# Side-chain swaps in a nanobody against ribosomal protein eS6

The target was small ribosomal subunit protein eS6 from Natrialbaceae.

Target sequence: MASFTVVVGDPDSGSSYQLEAEDQDANRFIGKSIGEEVDGGAVGLDGYTLEITGGSDDAGRPLNPNVPGANLTEVLMEGRQTGYKPSRDGERRRVTVRGSEVSDAVAQINASIVDRGSADVDELLGEGEDDE

Starting nanobody, numbered sequentially along the chain: QVQLVESGGGSVQAGGSLRLSCAASGYTDSIYLMAWFRQAPGKGDERVAVIFTFSGRTNYADSVKGRFTISQDNAKNTVYLQMNSLKPEDTALYYCASLTVSFKSWGGYNWGQGTQVTVSS

The two are predicted to dock like this:
């Protein structure tokens, strides 16, 4: 049973939202890679379109946009990059990263709004007025 | 951690063209969005063009649609703003901005220092 935390950023407002995708909604992310689009309905943002921008597995290993597939691999890293801070200038280290494709090994997905629906984000997520 | 350096500004007659460049350095693999903003005298900031670096998707402000084009190089470290059919009201300080992936929190825009564009009648 797939489940993802989906952190959605909104470039228009500068806000972010920590959302969840479970079961059938989570399956909408499976097989898609960084740079690909997902219907916002997967996280309750009906009418919105999201772009996958990153993520991490349950051990904290980041998805790397330059590595195809869903599997772990080692990459040589030089300089500062996402998930890597060198201990010395010019040093290369082998770092384990996950490929850019979402699989059930992923725990968190980072996504960005790329196309908006007609309703406000807060309205769709039920962060509006309390009933009663 | 991301540094942005703009170039290509200058003076041009109305109806002319300019091409701005923005070179990114540092942690550029984490950039997912590059944008051009402008600030005209006595006005607030306006985001004129956006490119999502992984997909290539673009968006434009209504004021520049059909005249400005944002693009990126193959390495995705440099973005360009091609400005055609320039008008005096396009006179502004143009500056580049980027957004990066964050695992724990939303990061704000990272800003360049800007390049001046002056369009004379």
């Amino acid at each position: 049973m797939a489940s993802f935390t989906v952190v959605v950023g909104d470039p228009d407002s500068g806000s972010s939202y920590q959302l969840e995708a479970e079961d059938q909604d989570a399956n909408r992310f499976i097989g898609k890679s960084i740079g690909e689009e997902v219907d916002g309905g997967a996280v309750g943002l009906d009418g919105y379109t999201l772009e996958i921008t990153g993520g991490s597995d349950d051990a904290g290993r980041p998805l790397n946009p330059n590595v195809p597939g869903a599997n772990l691999t080692e990459v040589l890293m030089e300089g500062r990059q996402t998930g890597y801070k060198p201990s010395r200038d010019g040093e290369r280290r082998r770092v384990t990263v996950r490929g850019s494709e979402v699989s059930d090994a992923v725990a968190q997905i980072n996504a960005s709004i790329v196309d908006r629906g007609s309703a406000d984000v807060d309205e769709l997520l039920g962060e509006g007025e309390d009933d009663e | 951690q991301v540094q942005l350096v703009e170039s290509g500004g200058g003076s041009v007659q109305a109806g002319g063209s300019l091409r701005l460049s923005c070179a990114a350095s540092g942690y550029t693999d984490s950039i997912y969005l590059m944008a051009w903003f402008r600030q005209a005298p006595g006005k607030g900031d306006e985001r004129v063009a956006v490119i999502f670096t992984f997909s290539g998707r673009t968006n434009y402000a209504d004021s520049v649609k059909g005249r400005f084009t944002i693009s990126q190089d193959n390495a995705k470290n440099t973005v360009y703003l091609q400005m055609n059919s320039l008008k005096p009201e396009d006179t502004a300080l143009y500056y580049c901005a980027s957004l990066t992936v964050s695992f724990k929190s939303w990061g704000g825009y990272n800003w360049g220092q800007g390049t001046q564009v002056t369009v004379s009648s």

All structures and outcomes here came from computational predictions, not from experiments.

## 1. Aspartate 29 to serine, tyrosine 32 to phenylalanine

With aspartate 29 to serine and tyrosine 32 to phenylalanine, both in CDR1, the binder was predicted to bind less tightly than the starting design, which remained the incumbent.

Asp29 had grazed the target's Pro65 and Asn66, whereas Ser29 grazed Thr82. Phe32 lay against the target's Thr53 and Ser112, just as tyrosine had. Losing the charge or the ring hydroxyl may have mattered, but the contacts gave no clear explanation.

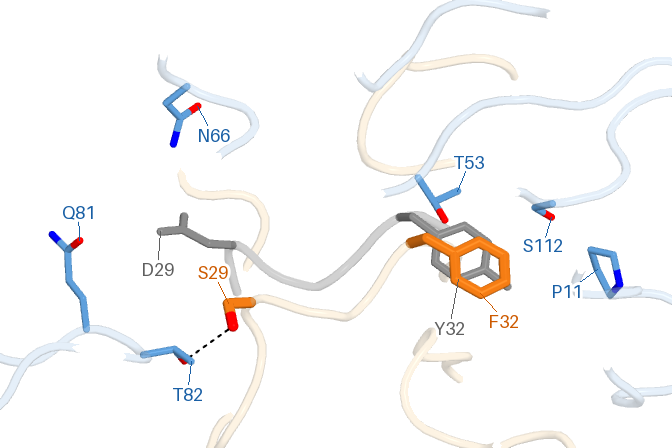
Tyrosine 32 to phenylalanine and aspartate 29 to serine near target Thr53, Ser112, Asn66 and Thr82, with old side chains gray, new ones orange and target residues blue. The close-ups each come from a single predicted structure, whose polar contacts are dashed; some don't hold up in repeat predictions, and the text doesn't count them.

## 2. Tryptophan 106 to tyrosine

The predicted affinity of the tryptophan 106 to tyrosine variant came out ahead, making it the new incumbent.

In CDR3, Trp106 had spread over the target's Gly9, Asp10, Pro11, Gly14 and Ser16. Tyr106 instead rested on Val7, Gly9 and Asn110, and hydrogen-bonded to Thr53 and the backbone of Ala111. The binder's Phe103 also gained a backbone hydrogen bond to target Asn110. A single ring probably fitted against these strands better than the bulkier indole.

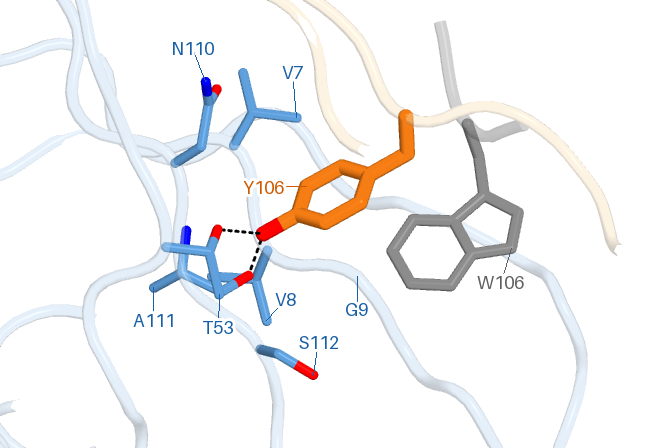
Tryptophan 106 to tyrosine, with target Val7, Gly9, Thr53, Asn110 and Ala111.

## 3. Arginine 57 to phenylalanine

The arginine 57 to phenylalanine variant was compared with the incumbent. Its predicted binding was worse, and it was dropped.

Arg57 in CDR2 had formed salt bridges with the target's Glu37 and Asp115 while leaning on Val114. The variant docked differently, with Phe57 against target Asp58. A neutral ring cannot pair with carboxylates as arginine does, so the original pose likely lost an anchor.

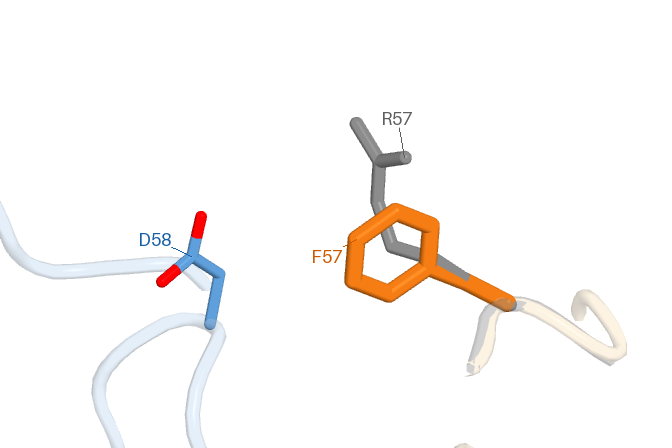
Arginine 57 to phenylalanine near target Asp58, with the old binder laid onto the new pose.

## 4. Glycine 26 to proline

Taken on its own, glycine 26 to proline appeared roughly binding-neutral in the prediction, so the incumbent kept its glycine.

Neither residue made lasting contact with the target from this CDR1 position, although the binder's Asp29 now settled against target Pro65. Proline restricts the backbone far more than glycine does, and the loop apparently tolerated that.

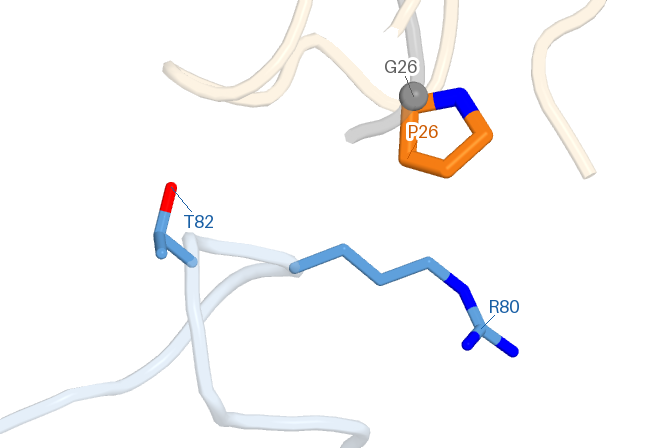
Glycine 26 to proline, with target Arg80 and Thr82.

## 5. Arginine 57 to glycine, phenylalanine 103 to leucine

With arginine 57 to glycine and phenylalanine 103 to leucine, the modelled binder fell far short of the incumbent and was discarded.

No reliable pose emerged, leaving only the old contacts to reason from. Arg57 had paired with the target's Glu37 and Asp115 and touched Val114. Phe103 in CDR3 had rested on Pro62, its backbone bonded to Asn110. Losing the salt bridges was a plausible cause, consistent with variant 3, but the leucine could also have contributed.

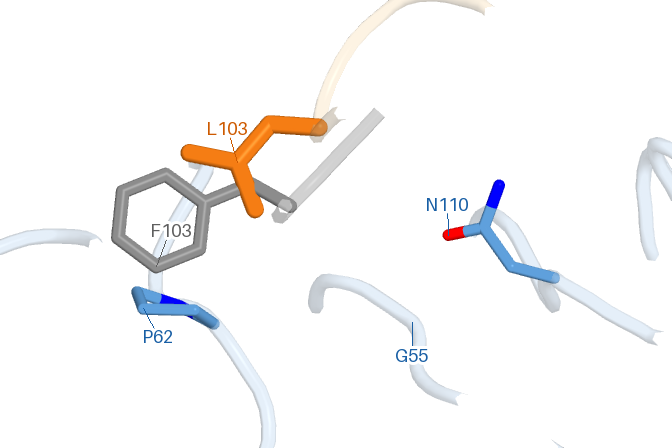
Phenylalanine 103 to leucine, with target Gly55, Pro62 and Asn110.

## 6. Glycine 26 to valine, phenylalanine 54 to tryptophan

With glycine 26 to valine and phenylalanine 54 to tryptophan, the binder was expected to hold the target less tightly, and neither swap was kept.

Val26, like glycine, had no stable partner on the target. In CDR2, Phe54 had nestled among the target's Ile34, Thr53 and Pro65, and Trp54 kept Ile34 and Pro65 but lost Thr53. The larger ring may have sat poorly in this mostly nonpolar patch, though an effect of valine on CDR1 could not be excluded.

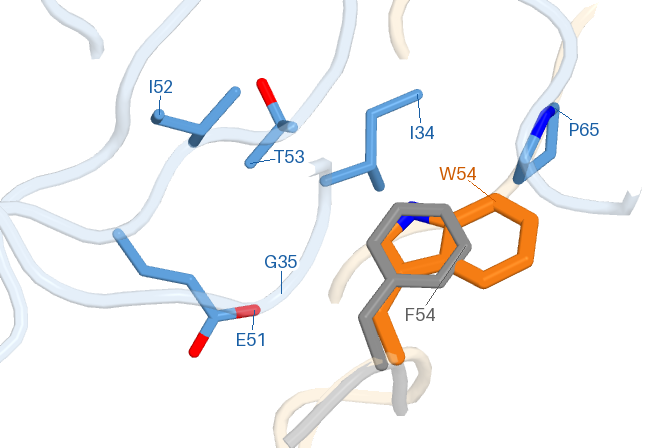
Phenylalanine 54 to tryptophan, with target Ile34, Thr53 and Pro65.

## 7. Phenylalanine 103 to glycine, tyrosine 106 to phenylalanine

The variant pairing phenylalanine 103 to glycine with tyrosine 106 to phenylalanine came out ahead in predicted affinity and became the incumbent.

Gly103 gave up the ring's contact with target Pro62 but kept the backbone hydrogen bond to Asn110. Phe106 lost tyrosine's hydrogen bonds to Thr53 and Ala111, yet lay across a broader surface formed by the target's Val7, Val8, Gly9, Ser16, Asn110 and Ala111. Glycine may have let CDR3 settle more easily, or the nonpolar ring may have fitted more snugly. The two effects could not be separated.

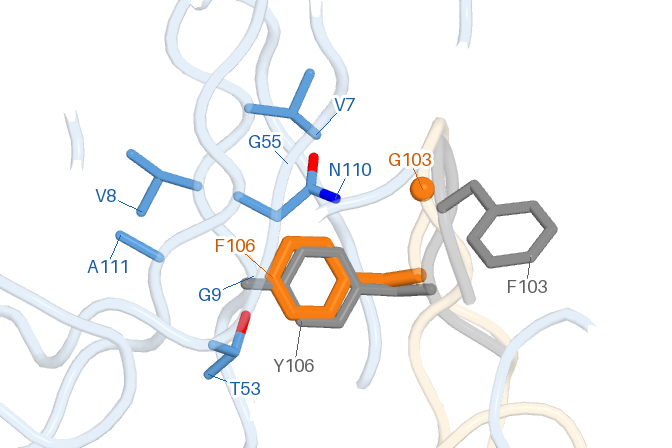
Tyrosine 106 to phenylalanine and phenylalanine 103 to glycine, with target Val7, Val8, Gly9, Asn110 and Ala111.

## 8. Glycine 26 to serine, glycine 103 to asparagine

The variant with glycine 26 to serine and glycine 103 to asparagine was weighed against the incumbent. Its predicted binding was much worse, so both glycines stayed.

Ser26 lost a faint touch on target Arg80. Asn103 made no persistent contact, forfeiting the backbone hydrogen bond to target Asn110. That looked like the larger loss, especially as position 26 had tolerated proline, but neither swap was tried alone.

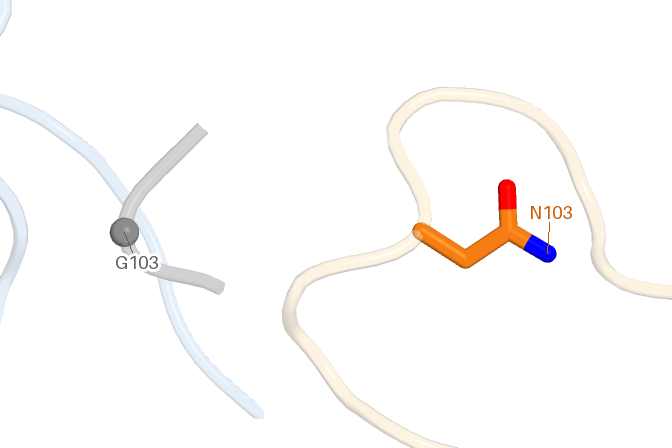
Glycine 103 to asparagine, with the old binder laid onto the new pose and no target residue near enough to draw.

## 9. Phenylalanine 54 to leucine, lysine 104 to tyrosine

Taken together, phenylalanine 54 to leucine and lysine 104 to tyrosine strongly disfavored predicted binding, and the incumbent stood.

The variant could not be placed on the target with confidence. Phe54 had covered the target's Ile34, Thr53 and Pro65, and Lys104 in CDR3 had hydrogen-bonded through its backbone to Gln108. Leucine might have underfilled the first site, or tyrosine might have disturbed the loop at the second.

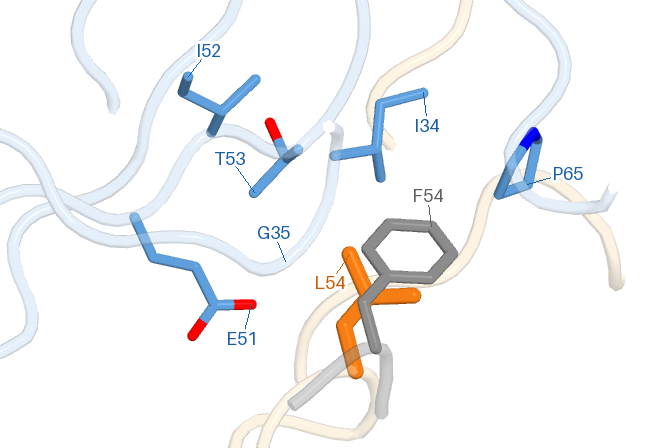
Phenylalanine 54 to leucine, with target Ile34, Glu51, Thr53 and Pro65.

## 10. Tyrosine 27 to isoleucine, asparagine 59 to valine

Carrying tyrosine 27 to isoleucine and asparagine 59 to valine, the binder outperformed the incumbent in the prediction and replaced it.

In CDR1, Tyr27 had brushed target Arg80, and Ile27 brushed both Arg80 and Gln81. In CDR2, Asn59 had just reached target Val114, while Val59 made no steady contact. The binder's framework Arg47 also lost its hydrogen bond to the backbone of target Pro11. These changes did not explain the gain. Both new residues are beta-branched, and either might have steadied the binder's own structure.

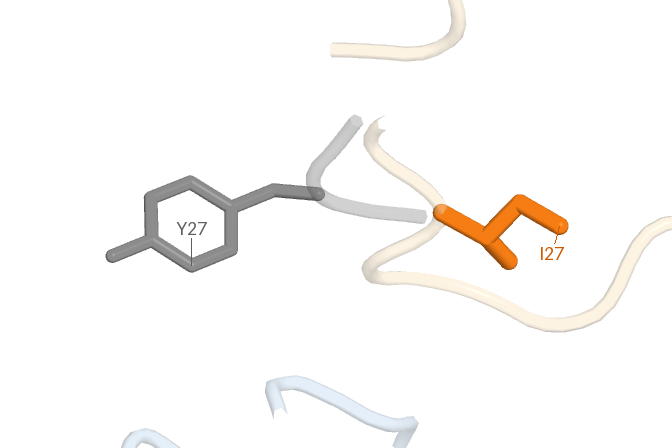
Tyrosine 27 to isoleucine, with the old binder laid onto the new pose and no target residue near enough to draw.

## 11. Phenylalanine 54 to leucine

With phenylalanine 54 to leucine alone, the binder was predicted to bind far less tightly, and Phe54 was retained.

Again there was no trustworthy pose, so this swap could have accounted for variant 9 without help from position 104. Leucine is hydrophobic too, but lacks the flat face that had spanned the target's Ile34, Thr53 and Pro65. Together with the tryptophan in variant 6, this suggested that the patch selected for size and shape as well as greasiness.

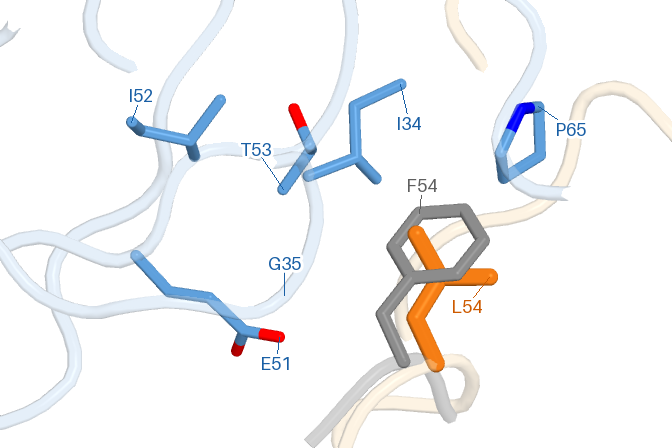
Phenylalanine 54 to leucine as a single swap, with target Ile34, Thr53 and Pro65.

## 12. Threonine 28 to isoleucine, phenylalanine 52 to histidine

The computed affinity of the variant with threonine 28 to isoleucine and phenylalanine 52 to histidine came out far behind, and it was set aside.

Thr28 in CDR1 had leaned on target Arg80 and shared a backbone-to-backbone hydrogen bond with Thr82, and Ile28 kept neither. Phe52 in CDR2 had bridged the target's Pro11 and Val114, but the smaller, more polar His52 reached only Val114. The binder's Arg47 regained its bond to the Pro11 backbone, while Ser102 lost its bond to target Asn110 and Phe106 left target Ser112. Either swap could have started this wider loosening.

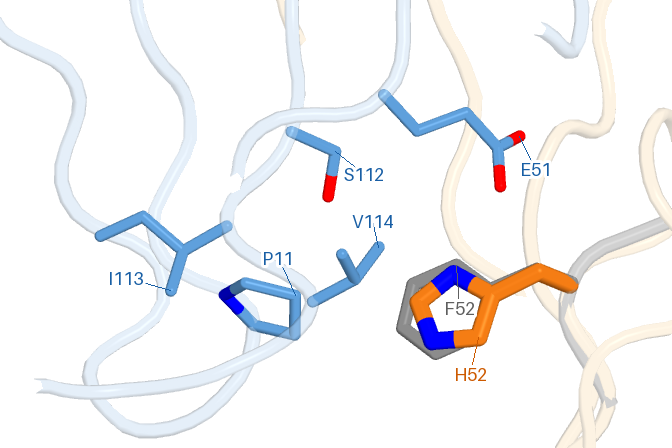
Phenylalanine 52 to histidine, with target Pro11, Ser112 and Val114.

## 13. Threonine 28 to isoleucine, phenylalanine 54 to tryptophan

The variant combining threonine 28 to isoleucine with phenylalanine 54 to tryptophan was set against the incumbent. Its predicted binding was far worse, and it was not carried forward.

No convincing pose was found to show what became of Thr28's hold on the target's Arg80 and Thr82, or Phe54's on Ile34, Thr53 and Pro65. Each swap had already appeared in a variant that lost ground, which cast suspicion on both without isolating either.

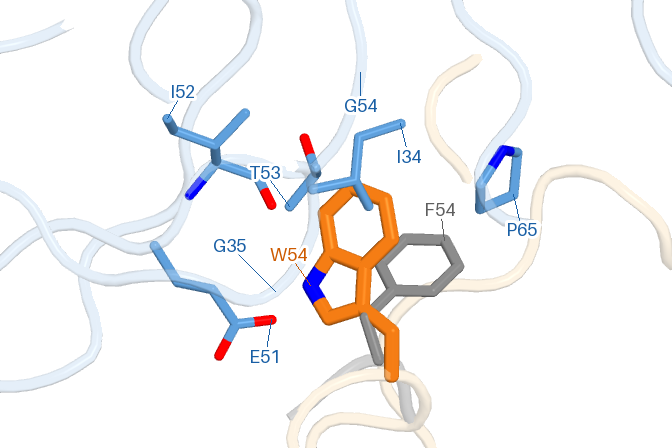
Phenylalanine 54 to tryptophan near target Ile34, Thr53 and Pro65, with the variant laid onto the earlier design's pose.

## 14. Serine 105 to histidine

Taken on its own, serine 105 to histidine strongly disfavored modelled binding, so the serine stayed.

Ser105 had only skimmed the target's Gln108 and Asn110, and His105 made no lasting contact. Its CDR3 neighbors suffered more: Ser102 and Lys104 lost their backbone hydrogen bonds to target Asn110 and Gln108, respectively, and Phe106 left Ser112. The binder's Asp29 gained packing on target Gln81 and hydrogen bonds to Thr82, evidently too little to compensate. The small serine probably allowed a loop shape that histidine could not.

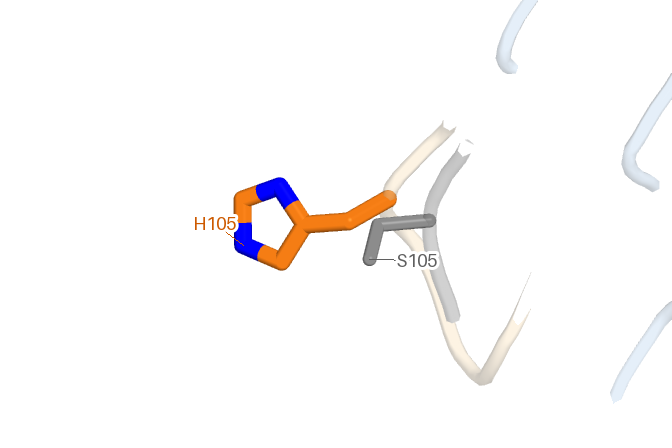
Serine 105 to histidine, with no target residue near enough to draw.

## 15. Valine 101 to leucine, serine 102 to leucine

With valine 101 to leucine and serine 102 to leucine, both in CDR3, the binder badly underperformed the incumbent in the prediction and was dropped.

Val101 had touched the target's Thr53 and Asn110, while Leu101 kept only Asn110. Leu102 merely grazed Asn110, without serine's backbone hydrogen bond. The backbone bond to target Gln108 passed from the binder's Lys104 to Gly103, and Phe106 lost target Val7 and Asn110. Binder Asp29 and Arg47 picked up contacts with target Thr82 and Pro11, respectively. The added bulk likely pushed CDR3 out of register with the strand.

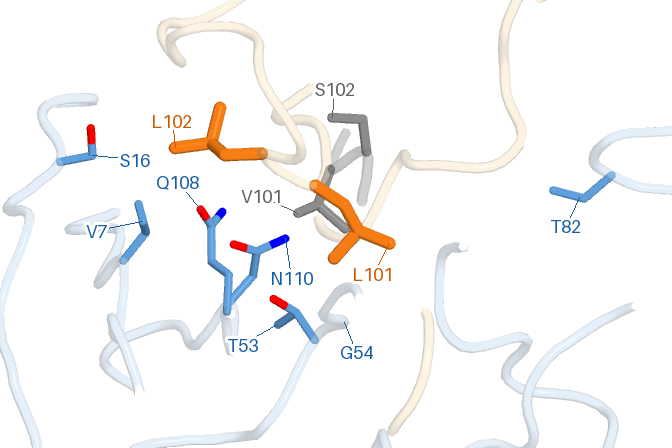
Valine 101 to leucine and serine 102 to leucine, with target Val7, Thr53, Gln108 and Asn110.

## 16. Isoleucine 27 to leucine, lysine 104 to glutamate

With isoleucine 27 to leucine and lysine 104 to glutamate, the binder was predicted to bind much less tightly, leaving the incumbent in place.

Leu27 still brushed target Gln81 but no longer Arg80. Glu104 kept the backbone hydrogen bond to target Gln108 and added packing against it. The binder's Asp29 gained hydrogen bonds and packing with target Thr82, while Phe106 left Ser112. These shifts hardly explained so large a drop. The target is rich in acidic residues, so charge reversal was a possible cause, though it was not isolated.

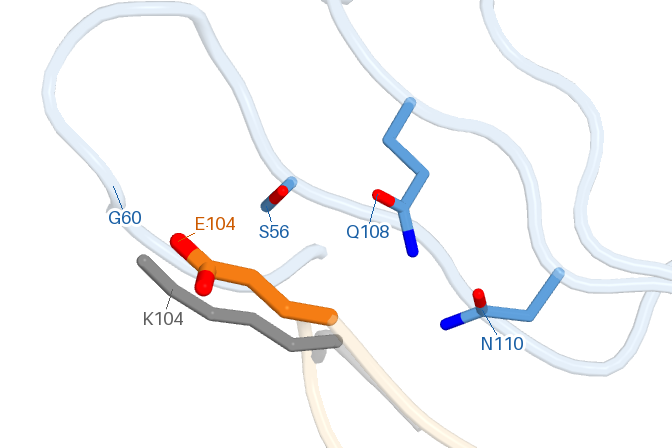
Lysine 104 to glutamate, with target Ser56, Gly60, Gln108 and Asn110.

## What this target wants from a binder

The best design was variant 10, with a confidently modelled interface and far better predicted binding than the start. Its net swaps were tyrosine 27 to isoleucine, asparagine 59 to valine, phenylalanine 103 to glycine and tryptophan 106 to phenylalanine.

Final sequence: QVQLVESGGGSVQAGGSLRLSCAASGITDSIYLMAWFRQAPGKGDERVAVIFTFSGRTVYADSVKGRFTISQDNAKNTVYLQMNSLKPEDTALYYCASLTVSGKSFGGYNWGQGTQVTVSS

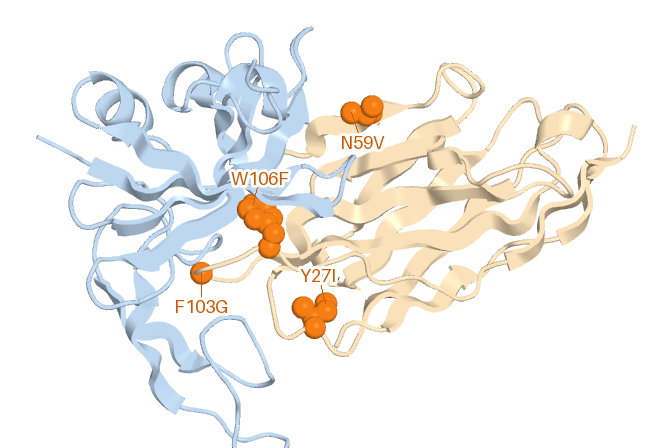
The final complex, with the target pale blue, the binder pale orange and side chains that differ from the start as orange spheres.

The predictions favored a compact CDR3 whose backbone at Ser102, Gly103 and Lys104 bonded to the target strand carrying Gln108 and Asn110. They also favored Val101 against target Thr53 and Asn110, a small residue at binder position 105, and a single aromatic ring at 106, lying on target Val7 to Gly9 and Asn110 to Ser112.

In CDR2, they favored Phe54 on the target's Ile34, Thr53 and Pro65, and Arg57 beside target Glu37. With less direct evidence, they supported Phe52 across target Pro11 and Val114, and CDR1's Thr28 against target Arg80 and Thr82. The final model also placed binder Tyr32 on target Thr53 and Ser112, Leu33 and Leu99 on Pro11, and Arg47 in a salt bridge with Asp12.

The clearest things to avoid, by these predictions, were leucine at binder position 54, histidine at 105 and a neutral ring in place of Arg57. Paired swaps also warned against tryptophan at 54, isoleucine at 28, extra bulk at 101 and 102, and a negative charge at 104. New contacts at the CDR1 edge did not rescue variants that had lost their CDR3 backbone pairing.